User: The target is a Fur family transcriptional regulator from Galactobacillus timonensis, and the binder is an antibody Fv with a heavy and a light chain, each numbered sequentially from its first residue.
Target sequence: RTMKSSKYKQQILHYFEEAKDQRFSASRIYQQMQNDQININLVTVYRNLEKLCEENALIKTMDITGEEALYQYARKDHACMNHIHLYCRRCGRIIHLSDSEMQDLSSFLIKTHGFHLECAHSMLVGLCETCAKEEGEIK
Starting binder: VH: DVQLQESGPGLVKPSQSLSLTCTVTGYPIGSEDNLNWIRQFPGNKLEWMGYIGQDGKTAYNPSLKSRISITRDTSKNQFFLQLNSVTTEDTATYYCAIEIRTDEYWGQGTLVTVSA VL: DIVLTQSPTIMSVSPGEKVTLTCSASSSDDFAEMYWYQQKPGSSPKVWIYSDSTLASGVPARFSGSGSGTSYSLTISSMEAEDAASYFCLQDLDNIYTFGGGTKLELK

The predicted pose of the binder on its target:
């Protein structure tokens, strides 16, 4: 089966639509496209990811080390710029706080420290419940 | 700043091979970068010749595929063009260019004349 | 074999006027991606627009790119003196890049 490399943006978006709670690097998207026999070069993957971010279809963040850009589907049902994300360092899952949880956290930090969170630049790193059990962090 | 400089003979005889070097400064070339050669003919027509990119994969202009080879040496921060069996129609200004993520940088070009 | 046609070869435009440069591909492919390059005399080409419509870093907002199928364009909303240059389209299809013949844009 031969597949022409072609309108890459839509195929790349499809991978994110299938895994809306996960973040992927450009290299991982490149590898997935190679596995699907789509002949694309990595530079073209980067360019299409940036175009999707410009169109607000994806959100770009940096990993915890600051070394690598990671991309995630921009979910409309809670894509508020004022929400911080919880990131599981083991499985890569993104957990979204509810509006009330975010309000409570933000209010607490303002009241106790005068600190104003910038959600687009902030992420909390830890373990989701499943990964925490697997590492023995909780019962 | 990323800078590229083409080097090699400015005059090549017909039927011989054209060999050019691109030296990159200000950026260590990596496995993820696309390393391109482009030429511009008298009359200003541009032709993309090919690149070497991720995992050493190459892509070449079909018009040149039997005659072209692009290679790299990351320890010297250089990449290379070899074009075999040249004719006077290969006379052009030759550019190297690097694609780094979404950015693109070009050398200033070097004129190569193919003449007896 | 893909041929990209840019016409006219030379275009003269007064300052402040809207400019539209066109690039026509010999065949349609919904999966081809188009690029535009600017080149001034004595300089190497610079990528100006990539992925059909995305402006390269530092490109003024008066530039835009559009198109689909076989017909693509680069638009300057209001001509400035510094915009006088040659413009080349390029198609990326299957990792093979093809340049158009170019249009020289002159200030009238």
């Amino acid at each position: 089966r031969t597949m022409k490399s072609s309108k890459y943006k839509q195929q790349i978006l499809h991978y994110f639509e299938e895994a809306k709670d996960q973040r992927f690097s450009a290299s991982r998207i490149y590898q997935q496209m190679q596995n699907d026999q789509i002949n694309i070069n990595l530079v073209t993957v980067y360019r299409n990811l940036e175009k999707l971010c410009e169109e607000n279809a994806l959100i770009k963040t940096m990993d915890i080390t600051g070394e690598e850009a990671l991309y995630q589907y921009a979910r409309k049902d809670h894509a508020c710029m004022n929400h911080i994300h919880l990131y599981c360092r083991r499985c890569g899952r993104i957990i979204h706080l509810s509006d009330s949880e975010m309000q409570d956290l933000s209010s607490f930090l303002i009241k106790t420290h005068g600190f104003h969170l910038e959600c687009a630049h902030s992420m909390l790193v830890g373990l989701c419940e499943t990964c925490a059990k697997e590492e023995g962090e909780i019962k | 700043d990323v800078q590229l400089q083409e080097s090699g003979p400015g005059l090549v005889k017909p039927s011989q091979s054209l060999s050019l070097t691109c030296t990159v400064t200000g950026y260590p070339i990596g496995s993820e970068d696309n390393l391109n050669w482009i030429r511009q003919f008298p009359g200003n027509k541009l032709e993309w010749m090919g690149y070497i990119g991720q995992d050493g994969k190459t892509a070449y202009n079909p018009s040149l595929k039997s005659r072209i080879s692009i290679t790299r040496d990351t320890s010297k921060n250089q990449f290379f063009l070899q074009l075999n069996s040249v004719t006077t129609e290969d006379t052009a200004t030759y550019y190297c260019a690097i694609e780094i993520r979404t950015d693109e940088y070009w050398g200033q070009g070097t004129l190569v004349t193919v003449s007896a | 074999d893909i041929v990209l046609t840019q016409s006219p070869t030379i275009m003269s435009v007064s300052p402040g006027e809207k400019v539209t440069l066109t690039c026509s591909a010999s065949s349609s492919d919904d999966f081809a991606e188009m690029y535009w390059y600017q080149q001034k005399p004595g300089s190497s080409p610079k990528v100006w627009i990539y992925s059909d419509s995305t402006l390269a870093s530092g490109v003024p907002a008066r530039f835009s790119g559009s198109g689909s199928g076989t017909s693509y364009s680069l638009t300057i909303s209001s001509m400035e003196a510094e915009d006088a240059a040659s413009y080349f389209c390029l198609q990326d299809l299957d990792n093979i890049y093809t340049f158009g013949g170019g249009t020289k844009l002159e200030l009238k």
All of the complexes here are modeled, and the binding outcomes are computed from them, not measured. The first variant carries D to E at position 52 of the light chain, in CDR-L2. How does it fare?

Model: The D to E mutation at light position 52 is predicted to be tolerated, scoring about level with the starting design. D52 has no steady contact with the target, and neither does E52. The swap keeps the negative charge and lengthens the side chain slightly, so a neutral result is unsurprising. The starting design remains the incumbent.

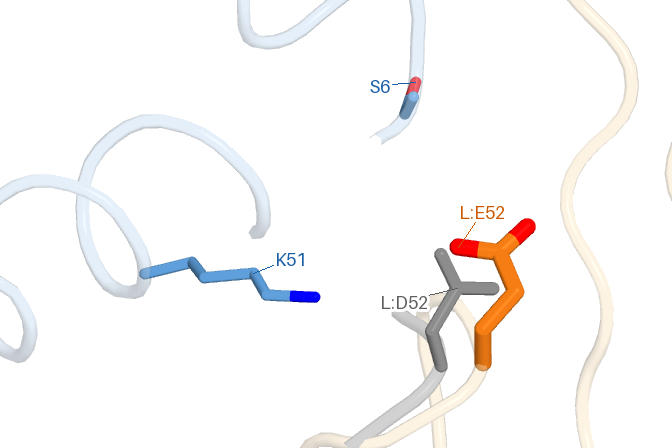
Light D to E at position 52, near the target's S6 and K51; the old side chain is gray, the new one orange and the target's residues blue. Throughout, dashed lines are the polar contacts of just the one model drawn; the text counts only contacts that most of the models share.

User: Next is a double variant: D to P at heavy position 55, in CDR-H2, with F to S at light position 31, in CDR-L1. What happens?

Model: Together, heavy D55P and light F31S are predicted to be damaging. In the incumbent, heavy D55 has no steady target contact, while light F31 packs against the target's K7. Neither replacement is placed with confidence in the model. One plausible reason is that serine is too small to replace the phenylalanine's broad contact with K7, but the pair was not separated, so the proline may share the blame. The incumbent is unchanged.

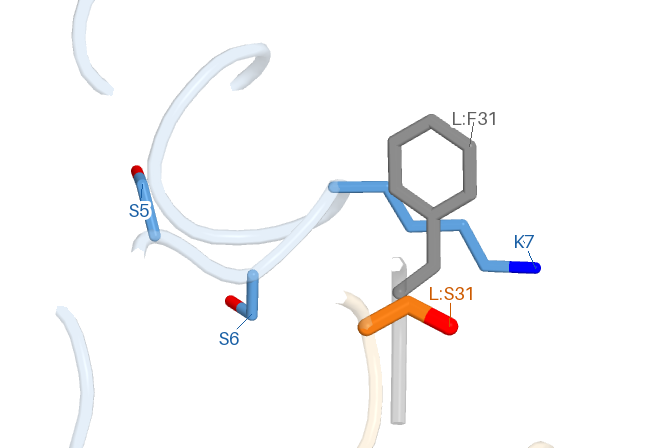
Light F to S at position 31, near the target's S5, S6 and K7.

User: What about Y to F at heavy position 51, also in CDR-H2?

Model: Predicted affinity hardly moves with heavy Y51F. Y51 both packs on the target's N41 and hydrogen-bonds to it. F51 keeps the packing and loses the hydrogen bond, because phenylalanine has no hydroxyl. The likely lesson is that the aromatic ring matters more here than that one polar contact. With no gain to carry forward, Y51 stays.

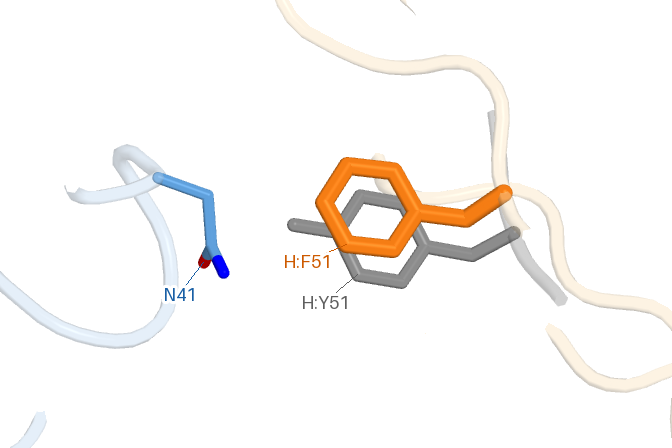
Heavy Y to F at position 51, beside the target's N41.

User: Now take E to M at heavy position 99, in CDR-H3.

Model: Heavy E99M is predicted to be advantageous, and it becomes the new incumbent. E99 packs on the target's V43 and forms a salt bridge with R47. M99 keeps the V43 packing but gives up the salt bridge, so the gain comes despite losing a charge pair. An uncharged, flexible side chain probably suits the hydrophobic V43 better.

The surroundings change as well. Heavy E32 now packs on the target's Y46, heavy D55 hydrogen-bonds to Y30, and the backbone of heavy T102 hydrogen-bonds to R47. In exchange, heavy E32 loses its hydrogen bond to S27, and heavy Q54 and K57 lose their contacts with Y30.

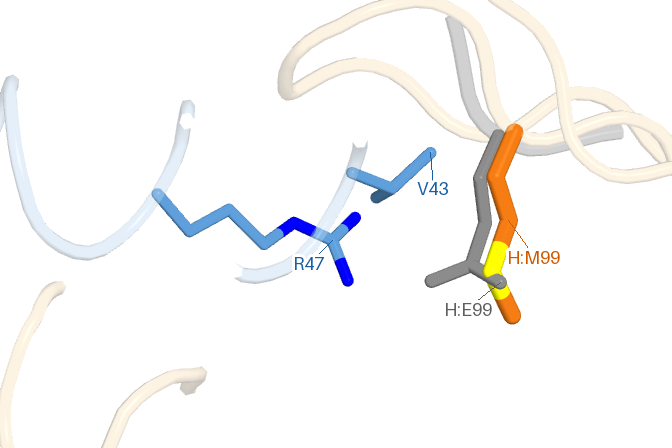
Heavy E to M at position 99, facing the target's V43 and R47.

User: With M99 in place, a variant adds Y to R at light position 35, in CDR-L1, and S to K at light position 51, in CDR-L2. Does the pair help?

Model: No, the pair scores below the incumbent. Light Y35 packs on the target's R47, whereas R35 brings a second positive charge close to it, which is probably unfavorable. Light S51 makes only slight contact with the target's R47, N48 and K51; its lysine replacement reaches the target's E54 and forms a salt bridge.

The modeled binding pose also shifts. Heavy Y51 loses both its contacts with N41, while light D92 gains a salt bridge with R47. Since the two mutations come together, the loss can't be assigned to either one. Y35 and S51 are kept.

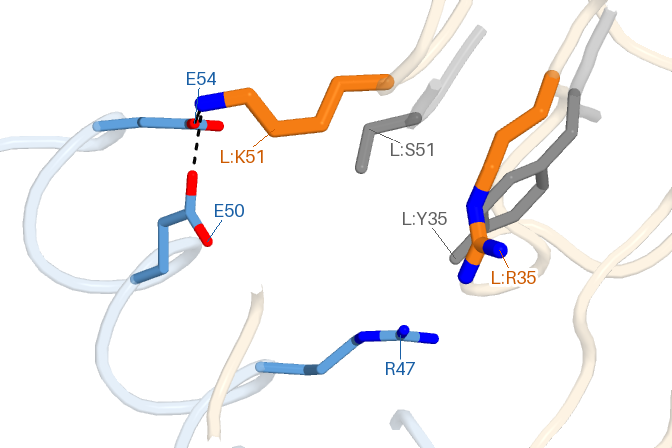
Light Y to R at position 35 and S to K at position 51, near the target's R47, E50 and E54, with the old binder laid onto the new pose.

User: Another double variant: D to W at heavy position 55 and T to S at heavy position 102, in CDR-H3. How does that one score?

Model: Its predicted binding is weaker than the incumbent's. Heavy D55 hydrogen-bonds to the target's Y30, and W55 packs on Y30 instead. At position 102, serine keeps everything threonine has: packing on Y46 and R47, plus a backbone hydrogen bond to R47.

Elsewhere, heavy E32 loses both its contacts with Y46, though it regains a hydrogen bond to S27, and light N95 no longer packs on N39. The tryptophan is the larger change, but the two mutations were not tested apart. The incumbent keeps D55 and T102.

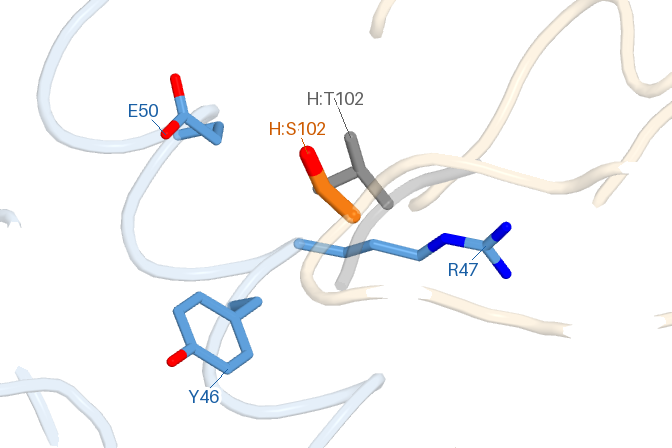
Heavy T to S at position 102, near the target's Y46, R47 and E50.

User: What if heavy position 54, in CDR-H2, goes from Q to I while light position 51 goes from S to E?

Model: That combination is expected to reduce affinity by a wide margin. Heavy Q54 packs on the target's L42, and light S51 sits lightly against R47, N48 and K51. Neither I54 nor E51 is placed with confidence, so there are no new contacts to interpret. On charge alone, a glutamate near R47 and K51 might look attractive, and the model does not show why the pair does so badly. Both original residues stay.

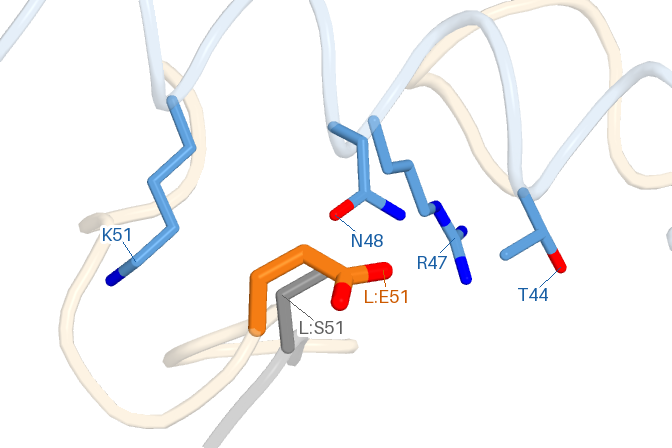
Light S to E at position 51, near the target's T44, R47, N48 and K51.

User: And Q to M at heavy position 54, on its own?

Model: Heavy Q54M is predicted to be damaging too, though less severely than the previous pair. M54 still packs on the target's L42, just as Q54 does. Heavy E32 gains a hydrogen bond to S27, and light N95 loses its packing on N39. These small shifts don't really explain the drop. What the variant does show is that a greasier side chain facing a leucine is no guarantee of a gain. Q54 remains in the incumbent.

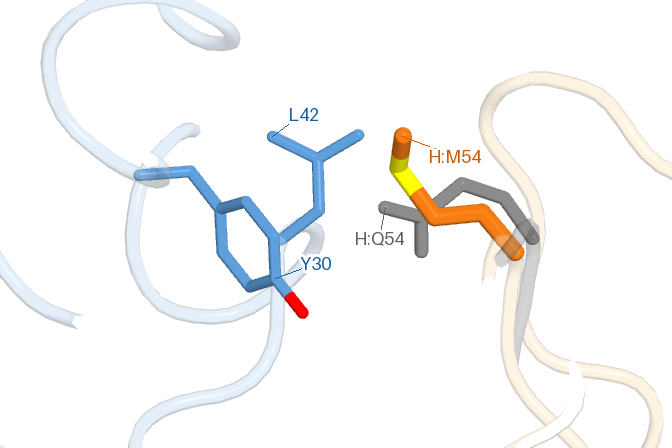
Heavy Q to M at position 54, near the target's Y30 and L42.

User: Next, R to G at heavy position 101, in CDR-H3, together with F to N at light position 31. What is the result?

Model: The double variant scores below the incumbent. Heavy R101 packs on the target's Y46; G101 has no side chain to do that, and its backbone hydrogen-bonds to R47 instead. Light F31 packs on K7, Y8 and I38, while N31 touches only K7, with a hydrogen bond to that residue's backbone. Neighboring light D30 also loses its contacts with K7.

Lost packing surface at both sites is a reasonable explanation, though the share of each is unknown. R101 and F31 are retained.

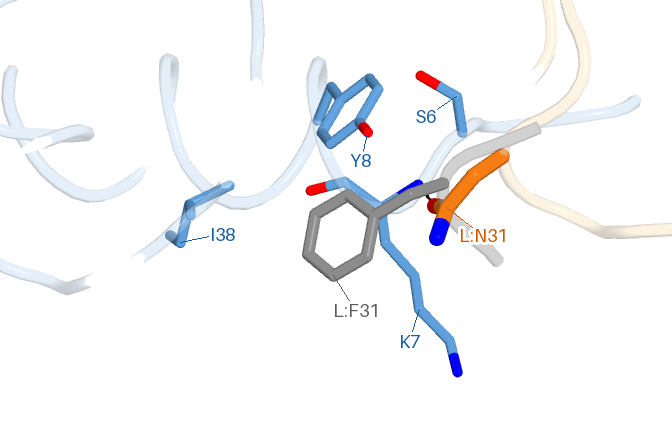
Light F to N at position 31, near the target's S6, K7, Y8 and I38.

User: How about R to I at heavy position 101 with Y to T at light position 97, in CDR-L3?

Model: Predicted affinity decreases sharply. Heavy R101 packs on the target's Y46, and light Y97 hydrogen-bonds to N41. Neither I101 nor T97 has a reliable position in the model. Both mutations remove a larger side chain that touches the target, which may be the cause, but the variant can't say which loss counts more. The incumbent stands.

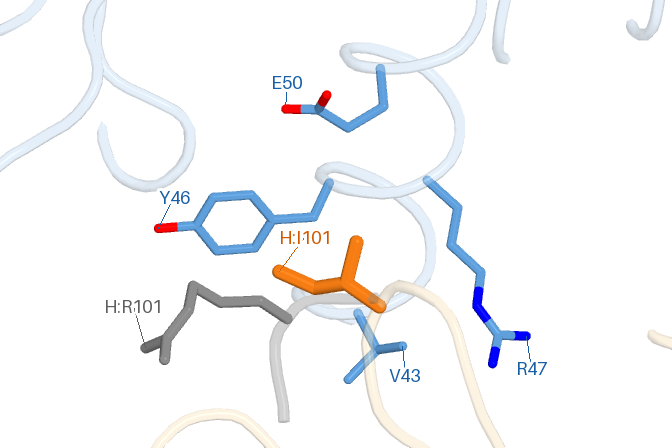
Heavy R to I at position 101, near the target's V43, Y46, R47 and E50.

User: Light position 51 again, this time S to V alone?

Model: Light S51V scores above the incumbent and replaces it, so the design now carries heavy M99 and light V51. S51 makes only slight contact with the target, while V51 packs on both R47 and K51. Valine's extra hydrophobic surface probably rests against the carbon-rich stretches of those two long side chains, without adding a charge. The packing of light N95 on N39 disappears, evidently at little predicted cost.

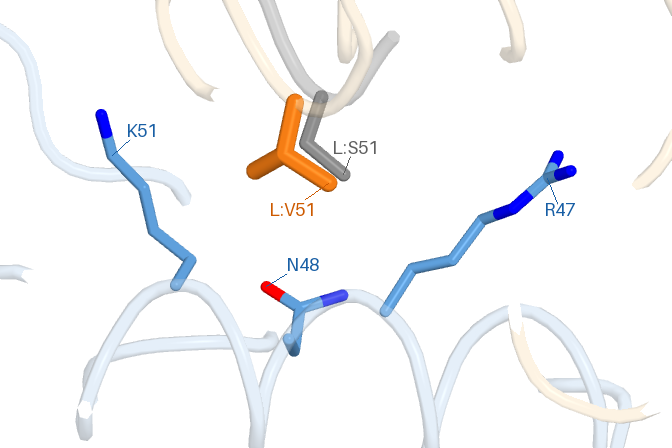
Light S to V at position 51, near the target's R47, N48 and K51.

User: Now F to W at light position 31, paired with D to E at light position 92, in CDR-L3. What do they do?

Model: The pair is expected to enhance affinity, and both mutations join the incumbent. Light F31 packs on the target's K7 and Y8; W31 holds those contacts and also packs on I38. Light D92 hydrogen-bonds to T44, and E92 keeps that bond while adding packing on the same residue. Both new side chains are larger and keep the character of the old ones, so extra contact area is a likely reason. How the gain divides between them is unresolved.

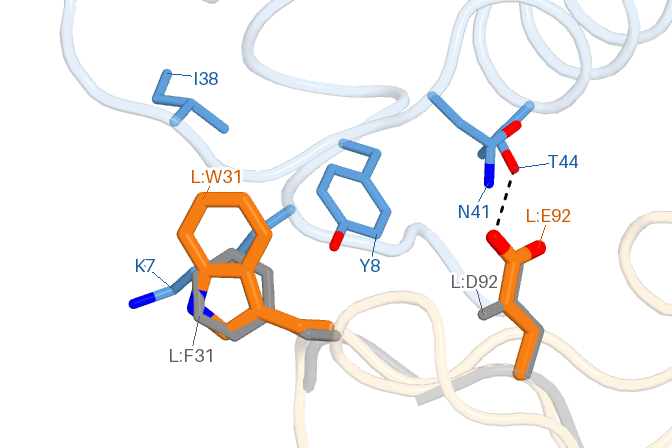
Light F to W at position 31 and D to E at position 92, near the target's K7, Y8, I38, N41 and T44.

User: Does D to E at light position 52 behave differently in this new background?

Model: It is again predicted to be tolerated, with no real change in score. The contacts do differ this time. In the present incumbent, light D52 packs on the target's K4 and forms a salt bridge with it, whereas E52 only grazes K4. Light D94 also loses a hydrogen bond to N39. Those losses would suggest weaker binding, yet the prediction barely registers them, so the K4 salt bridge may contribute little. D52 stays.

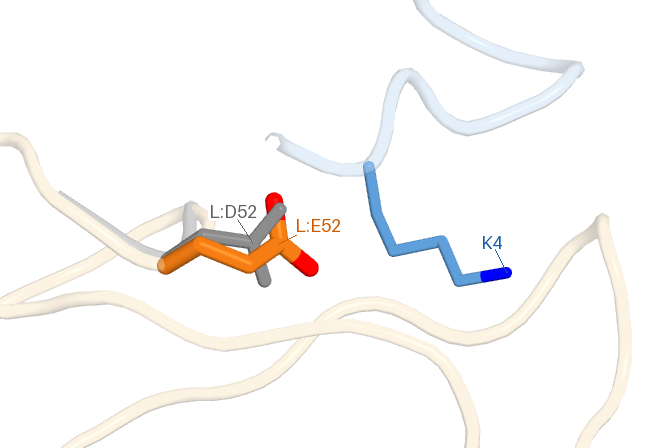
Light D to E at position 52, beside the target's K4.

User: What if heavy position 99 goes from M back to E, along with D to E at light position 52?

Model: Predicted binding is weaker than the incumbent's. E99 still packs on the target's V43 and recovers the salt bridge with R47, and heavy K57 regains hydrogen bonds to Y30 and Q34. Even so, the score falls. Light D52E is neutral by itself in this same background, so the return to glutamate at heavy 99 is the likelier cause, in line with the earlier gain from E99M. M99 and D52 are kept.

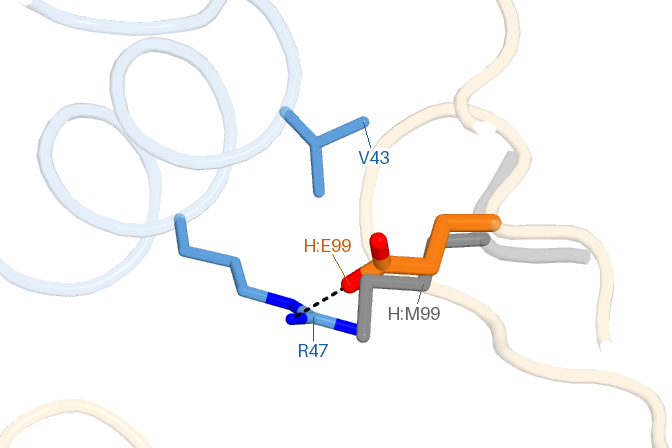
Heavy M to E at position 99, near the target's V43 and R47.

User: And Y to F at light position 50, a framework residue next to CDR-L2?

Model: Light Y50F is predicted to be neutral. Y50 packs on the target's R47; F50 does the same and also touches E50. The hydroxyl seems dispensable, since the ring is what both versions share. The incumbent is not replaced.

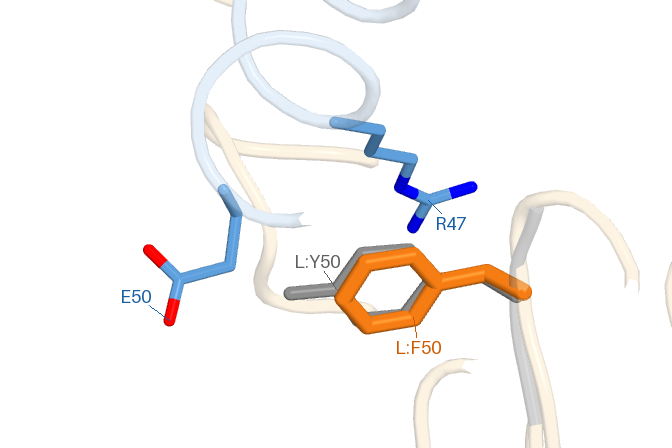
Light Y to F at position 50, near the target's R47 and E50.

User: Which design is the best overall, then?

Model: It is the incumbent with heavy E99M and light F31W, S51V and D92E. Its predicted binding is far stronger than the starting design's, though the modeled interface is only moderately confident, and whether it binds in reality is unknown.
Final binder: VH: DVQLQESGPGLVKPSQSLSLTCTVTGYPIGSEDNLNWIRQFPGNKLEWMGYIGQDGKTAYNPSLKSRISITRDTSKNQFFLQLNSVTTEDTATYYCAIMIRTDEYWGQGTLVTVSA VL: DIVLTQSPTIMSVSPGEKVTLTCSASSSDDWAEMYWYQQKPGSSPKVWIYVDSTLASGVPARFSGSGSGTSYSLTISSMEAEDAASYFCLQELDNIYTFGGGTKLELK

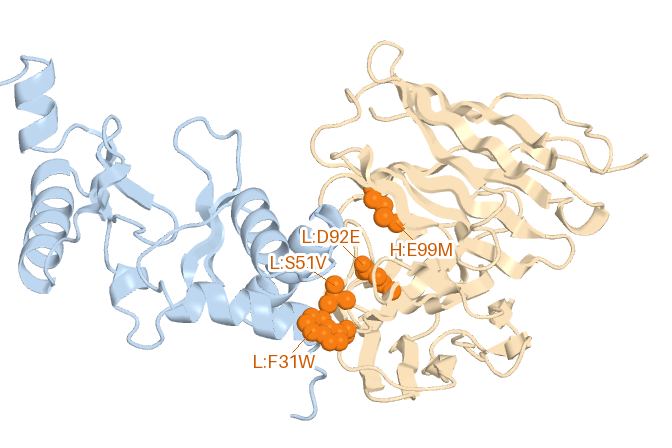
The whole final complex, with the target in pale blue, the binder in pale orange and the side chains that differ from the start as orange spheres.

User: So what does this target want from a binder?

Model: The predictions favor hydrophobic or aromatic contact in a few places, framed by polar residues. At heavy 99, facing V43, they prefer uncharged methionine to glutamate, even at the cost of a salt bridge with R47. At light 51, valine against R47 and K51 helps on its own, while lysine and glutamate each appear in weaker pairs. Light 31 seems to want a large aromatic side chain over K7, Y8 and I38: tryptophan is in a favorable pair, serine and asparagine in unfavorable ones.

Heavy 51 and light 50 need an aromatic ring, with or without the hydroxyl. Light 52 accepts either acid near K4. Heavy 54 is best left as glutamine, since methionine alone weakens predicted binding.

Other advice is more tentative, because it rests on paired mutations: keep arginine at heavy 101 against Y46, aspartate at heavy 55 near Y30, tyrosine at light 97 by N41, and tyrosine rather than arginine at light 35, beside the positively charged R47. Heavy N34 and light N95, which hydrogen-bond to N41, and heavy E104, which pairs with R47, also belong to the modeled interface, but no variant tests them.

Above all, the predictions caution against shrinking side chains that pack on the target, and against assuming that a new salt bridge or a greasier residue must be an improvement.